# Side-chain swaps in a minibinder for an Amycolatopsis PABC domain

The target is a PABC domain-containing protein from Amycolatopsis, possibly a single domain of the full protein. Its site is mostly helical, with a patch of small and hydrophobic residues bordered by charged and polar ones.

Target sequence: MRGFGGVDRPGAAVGVSSPQDEMPADLTPEQRKVWLGEALLPRVQRYQPVLAAQVSGRLLKLSADEILALLADEPSLERKIAEATAELARKHHHD

Starting binder, 81 residues: SEAELQRLIQEAKDSLVQAGFLLDHMLYPTEEDRRSVRRLGEEYKRAVKARSMKELRKVIAKLEKLINKFMRKIDAEARAQ

Predicted starting complex, target first:
Amino acid sequence: MRGFGGVDRPGAAVGVSSPQDEMPADLTPEQRKVWLGEALLPRVQRYQPVLAAQVSGRLLKLSADEILALLADEPSLERKIAEATAELARKHHHD
Amino acid sequence: SEAELQRLIQEAKDSLVQAGFLLDHMLYPTEEDRRSVRRLGEEYKRAVKARSMKELRKVIAKLEKLINKFMRKIDAEARAQ
Repeated sequence: MRGFGGVDRPGAAVGVSSPQDEMPADLTPEQRKVWLGEALLPRVQRYQPVLAAQVSGRLLKLSADEILALLADEPSLERKIAEATAELARKHHHD
Repeated sequence: SEAELQRLIQEAKDSLVQAGFLLDHMLYPTEEDRRSVRRLGEEYKRAVKARSMKELRKVIAKLEKLINKFMRKIDAEARAQ
């Protein structure tokens, strides 16, 4: 018996198919960063809806490998979002 | 030194990526905003070709100001929503 009578469809719910896992392999470094920024944005929005673009832009200073690791590990991403948010809040408070 | 040049190249490139990302997610970007990023991208390319740390530092300083401007614009857009 494979699950409950085979009612589940394979794919996104079972096989974990996400945009992050689908990054094209032939992108230039610049194109890869653009792709990664667009992948980050909706996930960052869940934790920081007001500052999502600013936080995502700050995270893009990390290497592509680091960003991919964050996209694959939600607790790590949440911590990085909190760090970036605190950095932006300190700079925004005028000294 | 060669290590410092490569550090400045990477810093400027990362800042260009950040500026472009902010521009792409602005609700009301102006043509001046687009021209500013394009112009700094060209300045970056010239500075890299010249291997000029002085020009790279100037590009980085300009990018820092532009990024701060873009962050303020996006913040203002979000508060108006």

The binder's first helix lies across target G37, L41, A53, G57 and L60, with target K33, E38 and K61 around them. Its third helix meets target Q54 and L88. All structures and outcomes here are computed, by predicting each complex and assessing its interface, and none is measured. Each variant is built on and compared with the current lead, the best design so far.

## S15W and H25R

How do S15W and H25R together change predicted affinity? They probably lower it greatly.

In helix 1 of the starting binder, S15 only grazes target K61, while H25 hydrogen-bonds to target E38 and rests against target L41. The variant has no reliable modelled placement. Both new side chains are bulkier and may not fit, but their effects cannot be separated.

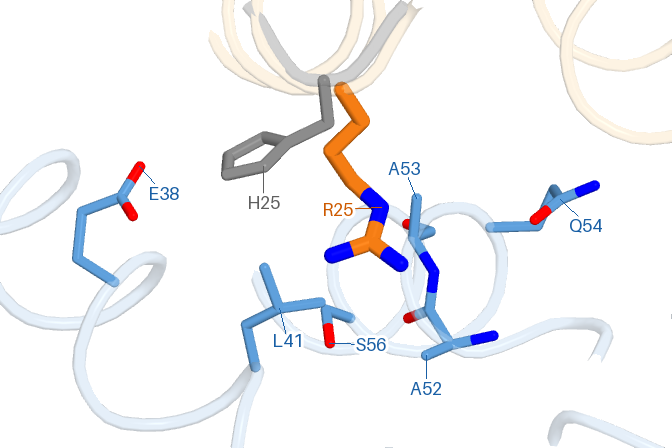
H25R near target E38 and L41, with the variant laid onto the earlier pose, the old side chain gray, the new one orange and target residues blue. The close-ups each come from a single predicted structure, whose polar contacts are dashed; the text follows the consensus of the predictions, so the two can differ.

## Q18D and I74E

Suppose someone swaps in Q18D and I74E. Is that a predicted upgrade for binding? No, a large downgrade.

Binder Q18 lies against target G57 and hydrogen-bonds to target K61, and binder I74, in helix 3, leans on target Q54. With both swaps, no dependable complex emerges. Aspartate may be too short to stand in for glutamine, and glutamate puts a charge where a hydrophobic contact was.

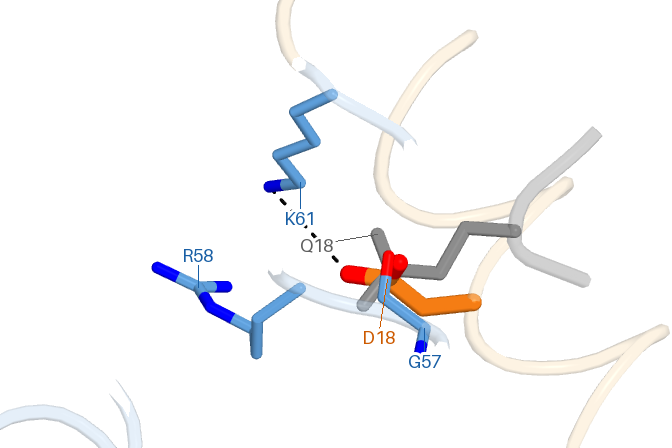
Q18D beside target G57, R58 and K61.

## D14E and H25M

Weaker or stronger in the prediction: the binder with D14E and H25M? Much weaker.

In the current lead, D14 forms a salt bridge with target K33, and H25 hydrogen-bonds to target E38. Glutamate keeps the charge but holds it farther out, and methionine cannot supply histidine's hydrogen bond. Either could matter, though the variant's position is too uncertain to show new contacts.

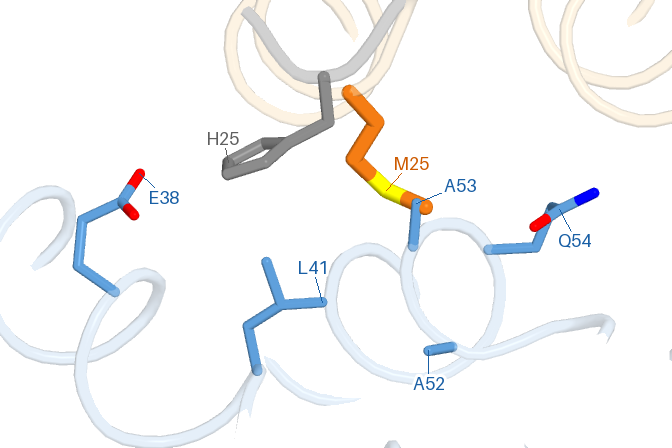
H25M near target E38 and L41, with the variant laid onto the earlier pose.

## L22F

Is the L22F variant expected to bind less or more avidly than the current lead? Less avidly.

Binder L22, in helix 1, only brushes target A53 and Q54. Phenylalanine settles against target Q54 and G57, and binder Q18 gains a hydrogen bond to the backbone of that glycine. These added contacts do not explain the decline, and they show that touching more of the target need not help.

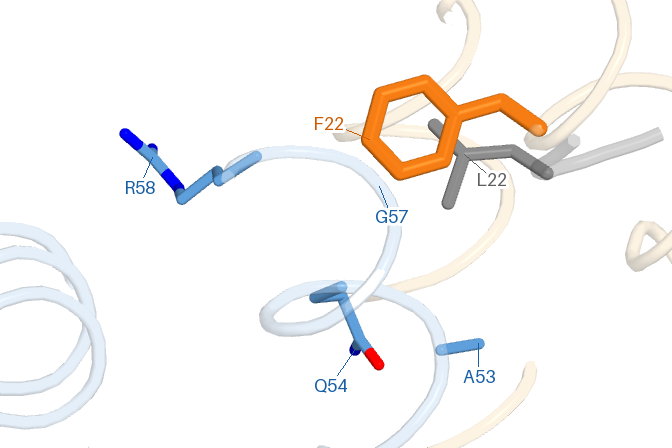
L22F beside target A53, Q54 and G57.

## D14E and D75N

What do D14E and D75N do to predicted affinity? They probably reduce it sharply.

Binder D14 pairs with target K33, whereas binder D75, in helix 3, scarcely reaches target Q54. The variant cannot be placed with confidence. Both variants containing D14E fare badly, which suggests that the salt bridge suits the shorter acid, but that swap is never tested alone.

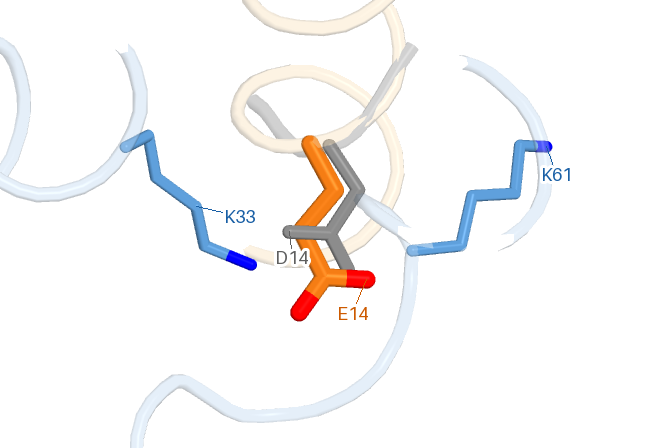
D14E with target K33 and K61.

## V17S and I74K

Would swapping in V17S and I74K be an upgrade for modelled binding? No, a steep downgrade.

Binder V17, in helix 1, sits against target K33 and L60, and binder I74 against target Q54. No trustworthy pose is found for the variant. Each swap replaces a branched hydrocarbon with a polar or charged group, so lost hydrophobic packing is a plausible cause.

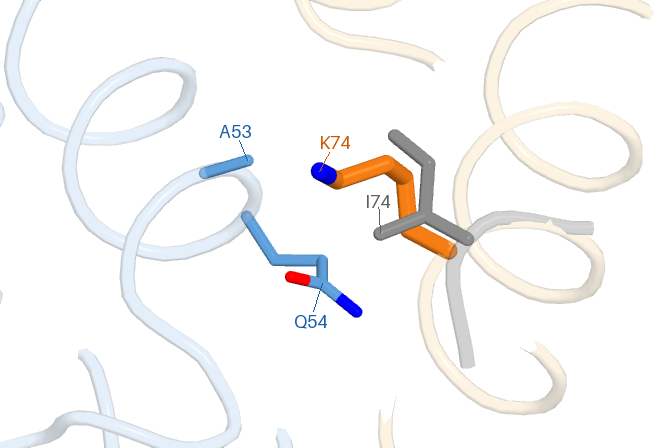
I74K near target A53 and Q54, with the variant laid onto the earlier pose.

## V17I and I74L

Is the binder with V17I and I74L predicted to be weaker or stronger? Stronger, and it becomes the current lead.

Binder I17 keeps its contact with target K33 and trades target L60 for E30. Binder L74 retains target Q54 and adds target A53. Elsewhere, hydrogen bonds appear from binder Q18 to the target G57 backbone and from binder R79 to target H92. Reshaping these side chains while keeping them hydrophobic seems to improve the fit, although neither swap can take the credit alone.

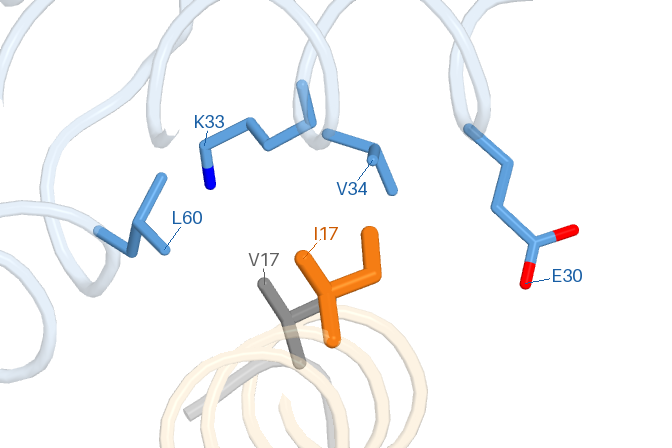
V17I among target E30, K33, V34 and L60.

## F21L

Can you tell whether the F21L variant is modelled to bind less or more avidly than the current lead? Far less avidly.

Binder F21, in helix 1, covers target G37, A53, S56, G57 and L60. Glycine, alanine and serine leave room for a broad ring to lie close to the target's backbone. Leucine is also hydrophobic, but probably fills that space too poorly, and the variant has no convincing docked position.

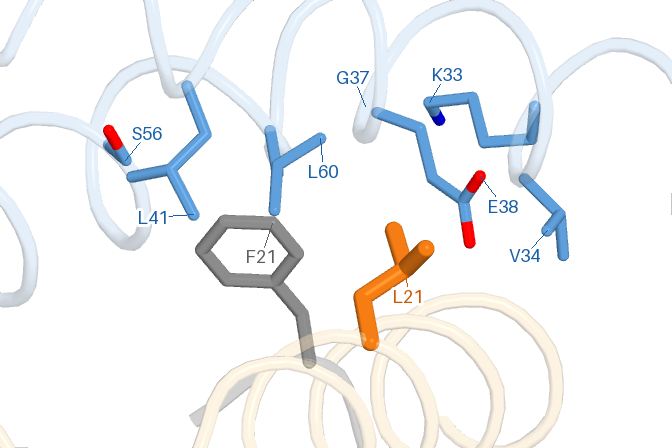
F21L with target G37, L41, S56 and L60.

## R79K

How does R79K change computed affinity? It probably leaves it about unchanged, so R79 stays.

Binder R79, near the end of helix 3, touches and hydrogen-bonds to target H92. Lysine keeps the positive charge but makes no lasting contact. The bond appears dispensable, perhaps because water competes well for polar groups at the edge of an interface.

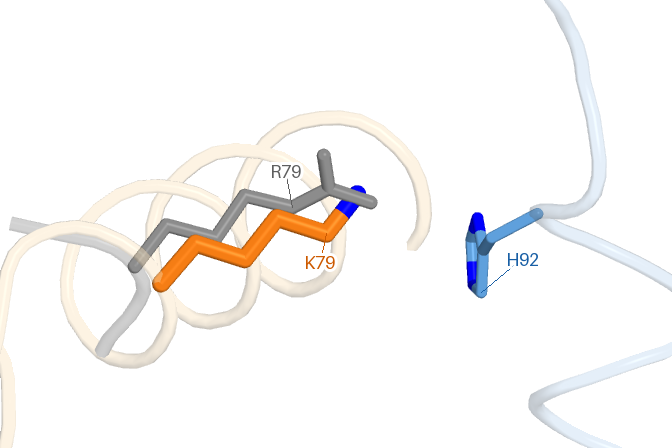
R79K near target H92.

## M71E

Suppose M71E is swapped in. Is that an upgrade for predicted binding? Yes, and this variant becomes the current lead.

In binder helix 3, glutamate lies against target Q54 and L88 just as methionine does. Binder N68 now meets target K91 and binder R72 meets target H92, while the hydrogen bonds from binder Q18 to target G57 and binder R79 to target H92 disappear. A negative charge may suit the nearby target R58 and K91, though E71 shows no salt bridge.

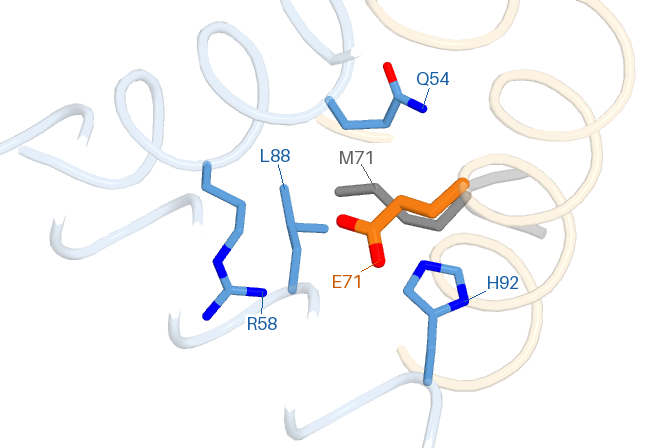
M71E among target Q54, R58, L88 and H92.

## D75E

Weaker or stronger, as modelled: the binder with D75E? Neither, and the swap is not kept.

Binder D75 skims target L51 and Q54. The longer glutamate rests on target L51 and hydrogen-bonds to target H93. Binder A78 also reaches target V50, binder E71 gains a backbone hydrogen bond with target Q54, and binder N68 shifts from target K91 to H92. The contacts do not explain why these additions bring no net gain.

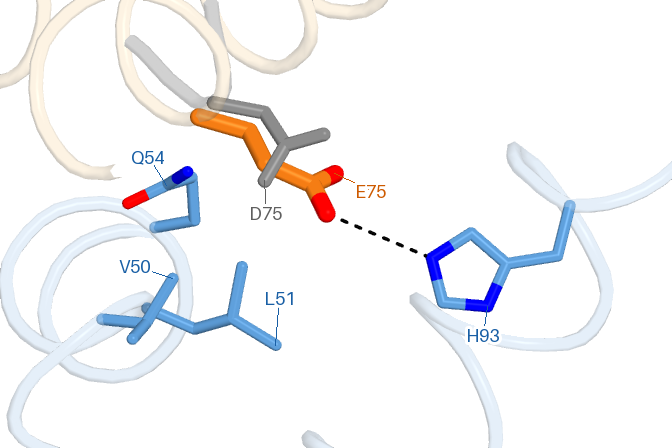
D75E with target V50, L51, Q54 and H93.

## S15R and E71F

Is the variant with S15R and E71F predicted to bind less or more avidly than the current lead? Much less avidly.

The binder adopts a different pose. Its residue 15 goes from grazing target K61 to grazing target V50, and its residue 71 leaves target Q54 and L88 for target T85 and A89. The aromatic ring may prefer another surface, or the arginine may be repelled by target K61.

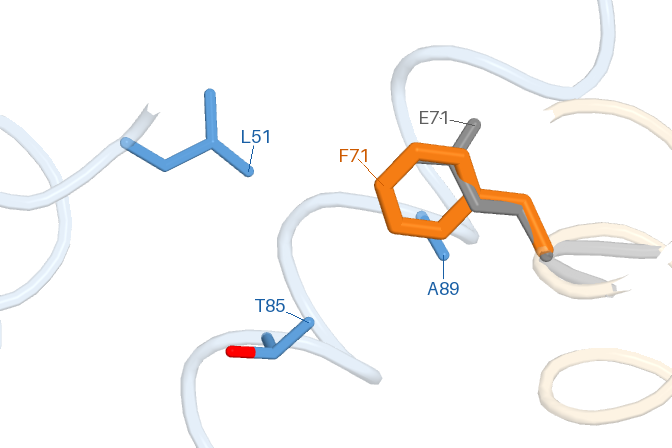
E71F near target L51, T85 and A89, with the old binder laid onto the new pose.

## A3E and R72E

How do A3E and R72E affect expected affinity? They probably leave it much the same, and the current lead stands.

Binder position 3, early in helix 1, makes no stable contact in either form. Binder R72 touches target H92 and forms a salt bridge with target D95. Glutamate loses the bridge but hydrogen-bonds to that histidine, while binder K13 gains a salt bridge with target E30. The gains and losses may cancel.

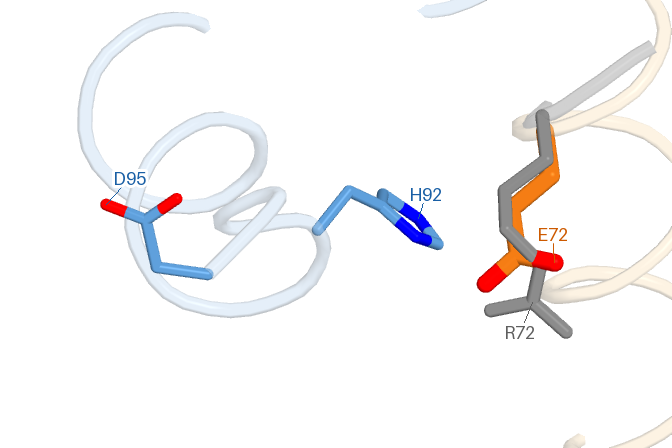
R72E beside target H92 and D95.

## E71Q and A78R

Suppose E71Q and A78R go in together. Would predicted binding be upgraded? No, downgraded.

Binder Q71 keeps target Q54 but loses target L88, and binder N68 lets go of target K91. Firmer contact between binder R78 and target V50 does not compensate, nor does a new hydrogen bond from binder D75 to target Q54. Glutamine is nearly glutamate's shape, so the result hints that charge matters at position 71, although A78R could also be responsible.

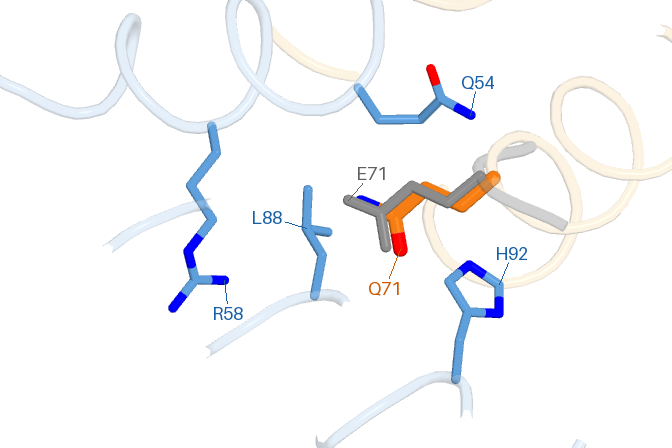
E71Q among target Q54, R58, L88 and H92.

## F21V and L74M

Weaker or stronger by computation: the binder with F21V and L74M? Weaker.

Binder V21 only brushes target A53, G57 and L60, which the ring covers closely. Binder M74 holds target Q54 but loses target A53. Binder L22 and H25 pick up target Q54 and A53 respectively, while binder I17 loses target E30. Given the F21L result, the missing ring is a likely contributor.

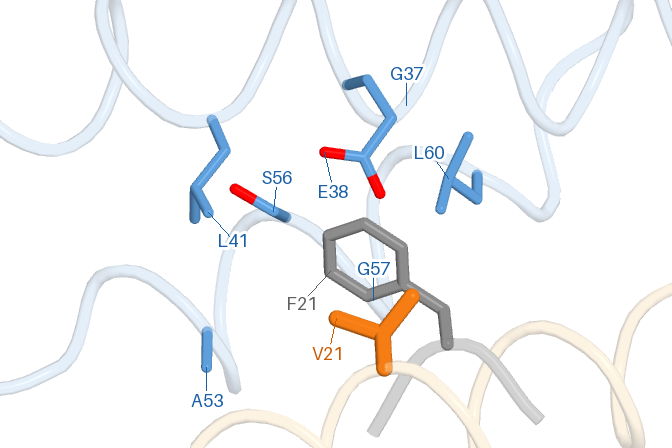
F21V with target G37, A53, S56, G57 and L60.

## E64V and L74P

Would you expect the variant with E64V and L74P to bind less or more avidly than the current lead? Less avidly, by prediction.

Binder position 64, in helix 3, has no persistent target contact before or after. Binder L74 lies against target A53 and Q54, whereas proline hardly reaches the latter, and binder N68 loses target K91. Proline also lacks the backbone hydrogen-bond donor that a helix uses, so it may distort helix 3.

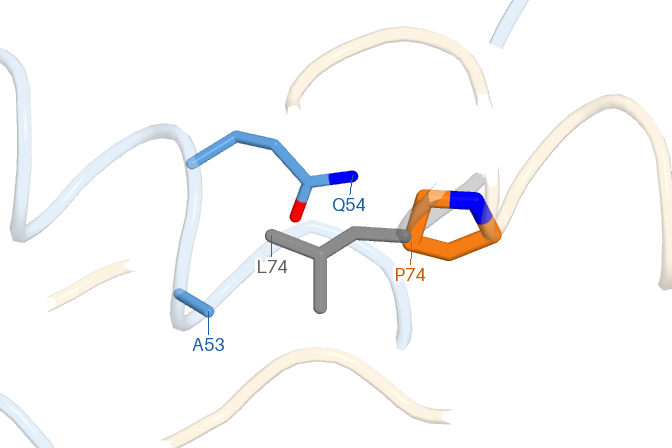
L74P beside target A53 and Q54.

## Q18W and R72H

How do Q18W and R72H change modelled affinity? They probably leave it about level, and neither is carried forward.

Binder W18 keeps glutamine's contacts with target G57 and K61, adds target R58 and hydrogen-bonds to the glycine's backbone. Binder H72 gives up the salt bridge with target D95 and hydrogen-bonds to target H92. Both positions may be tolerant, or one swap may offset the other.

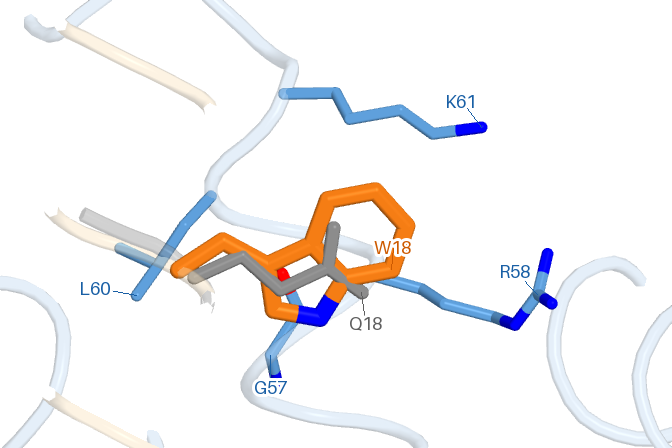
Q18W with target G57, R58, L60 and K61.

## What this target wants from a binder

The best design overall carries V17I, M71E and I74L. It is predicted to bind far better than the start, with a confidently modelled interface.

Final sequence: SEAELQRLIQEAKDSLIQAGFLLDHMLYPTEEDRRSVRRLGEEYKRAVKARSMKELRKVIAKLEKLINKFERKLDAEARAQ

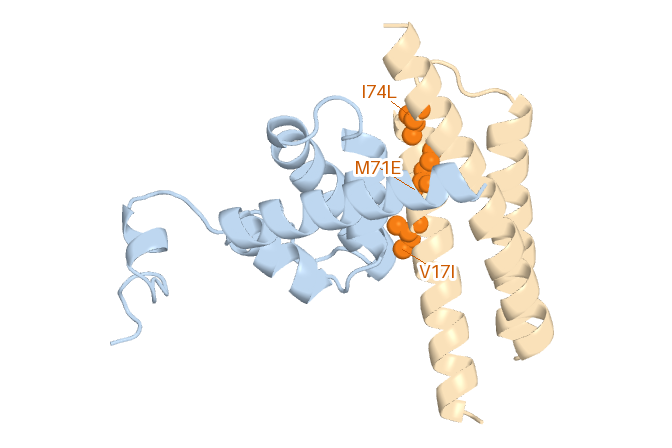
The final complex, with the target pale blue, the binder pale orange and the side chains that differ from the start as orange spheres.

On binder helix 1, the predictions favor phenylalanine at 21, spread over the patch around target G37, A53 and G57. This is the clearest preference there, since leucine alone causes a large predicted loss. Paired swaps also support keeping a short acid at binder position 14 for target K33 and histidine at 25 for target E38. Binder position 18 accommodates glutamine or tryptophan against target G57 and K61.

The predictions also favor hydrophobic side chains at binder positions 17 and 74, with isoleucine and leucine the best pair tried, and glutamate at 71 against target Q54 and L88. Changing the polar contacts of binder positions 72, 75 and 79 with the target's C-terminal end seems to matter little.

They disfavor a smaller side chain at binder position 21 and phenylalanine at 22. Less certainly, because these swaps come paired with others, they argue against serine at 17, aspartate at 18, bulky residues at 15, removing the charge at 71, and a charge or proline at 74.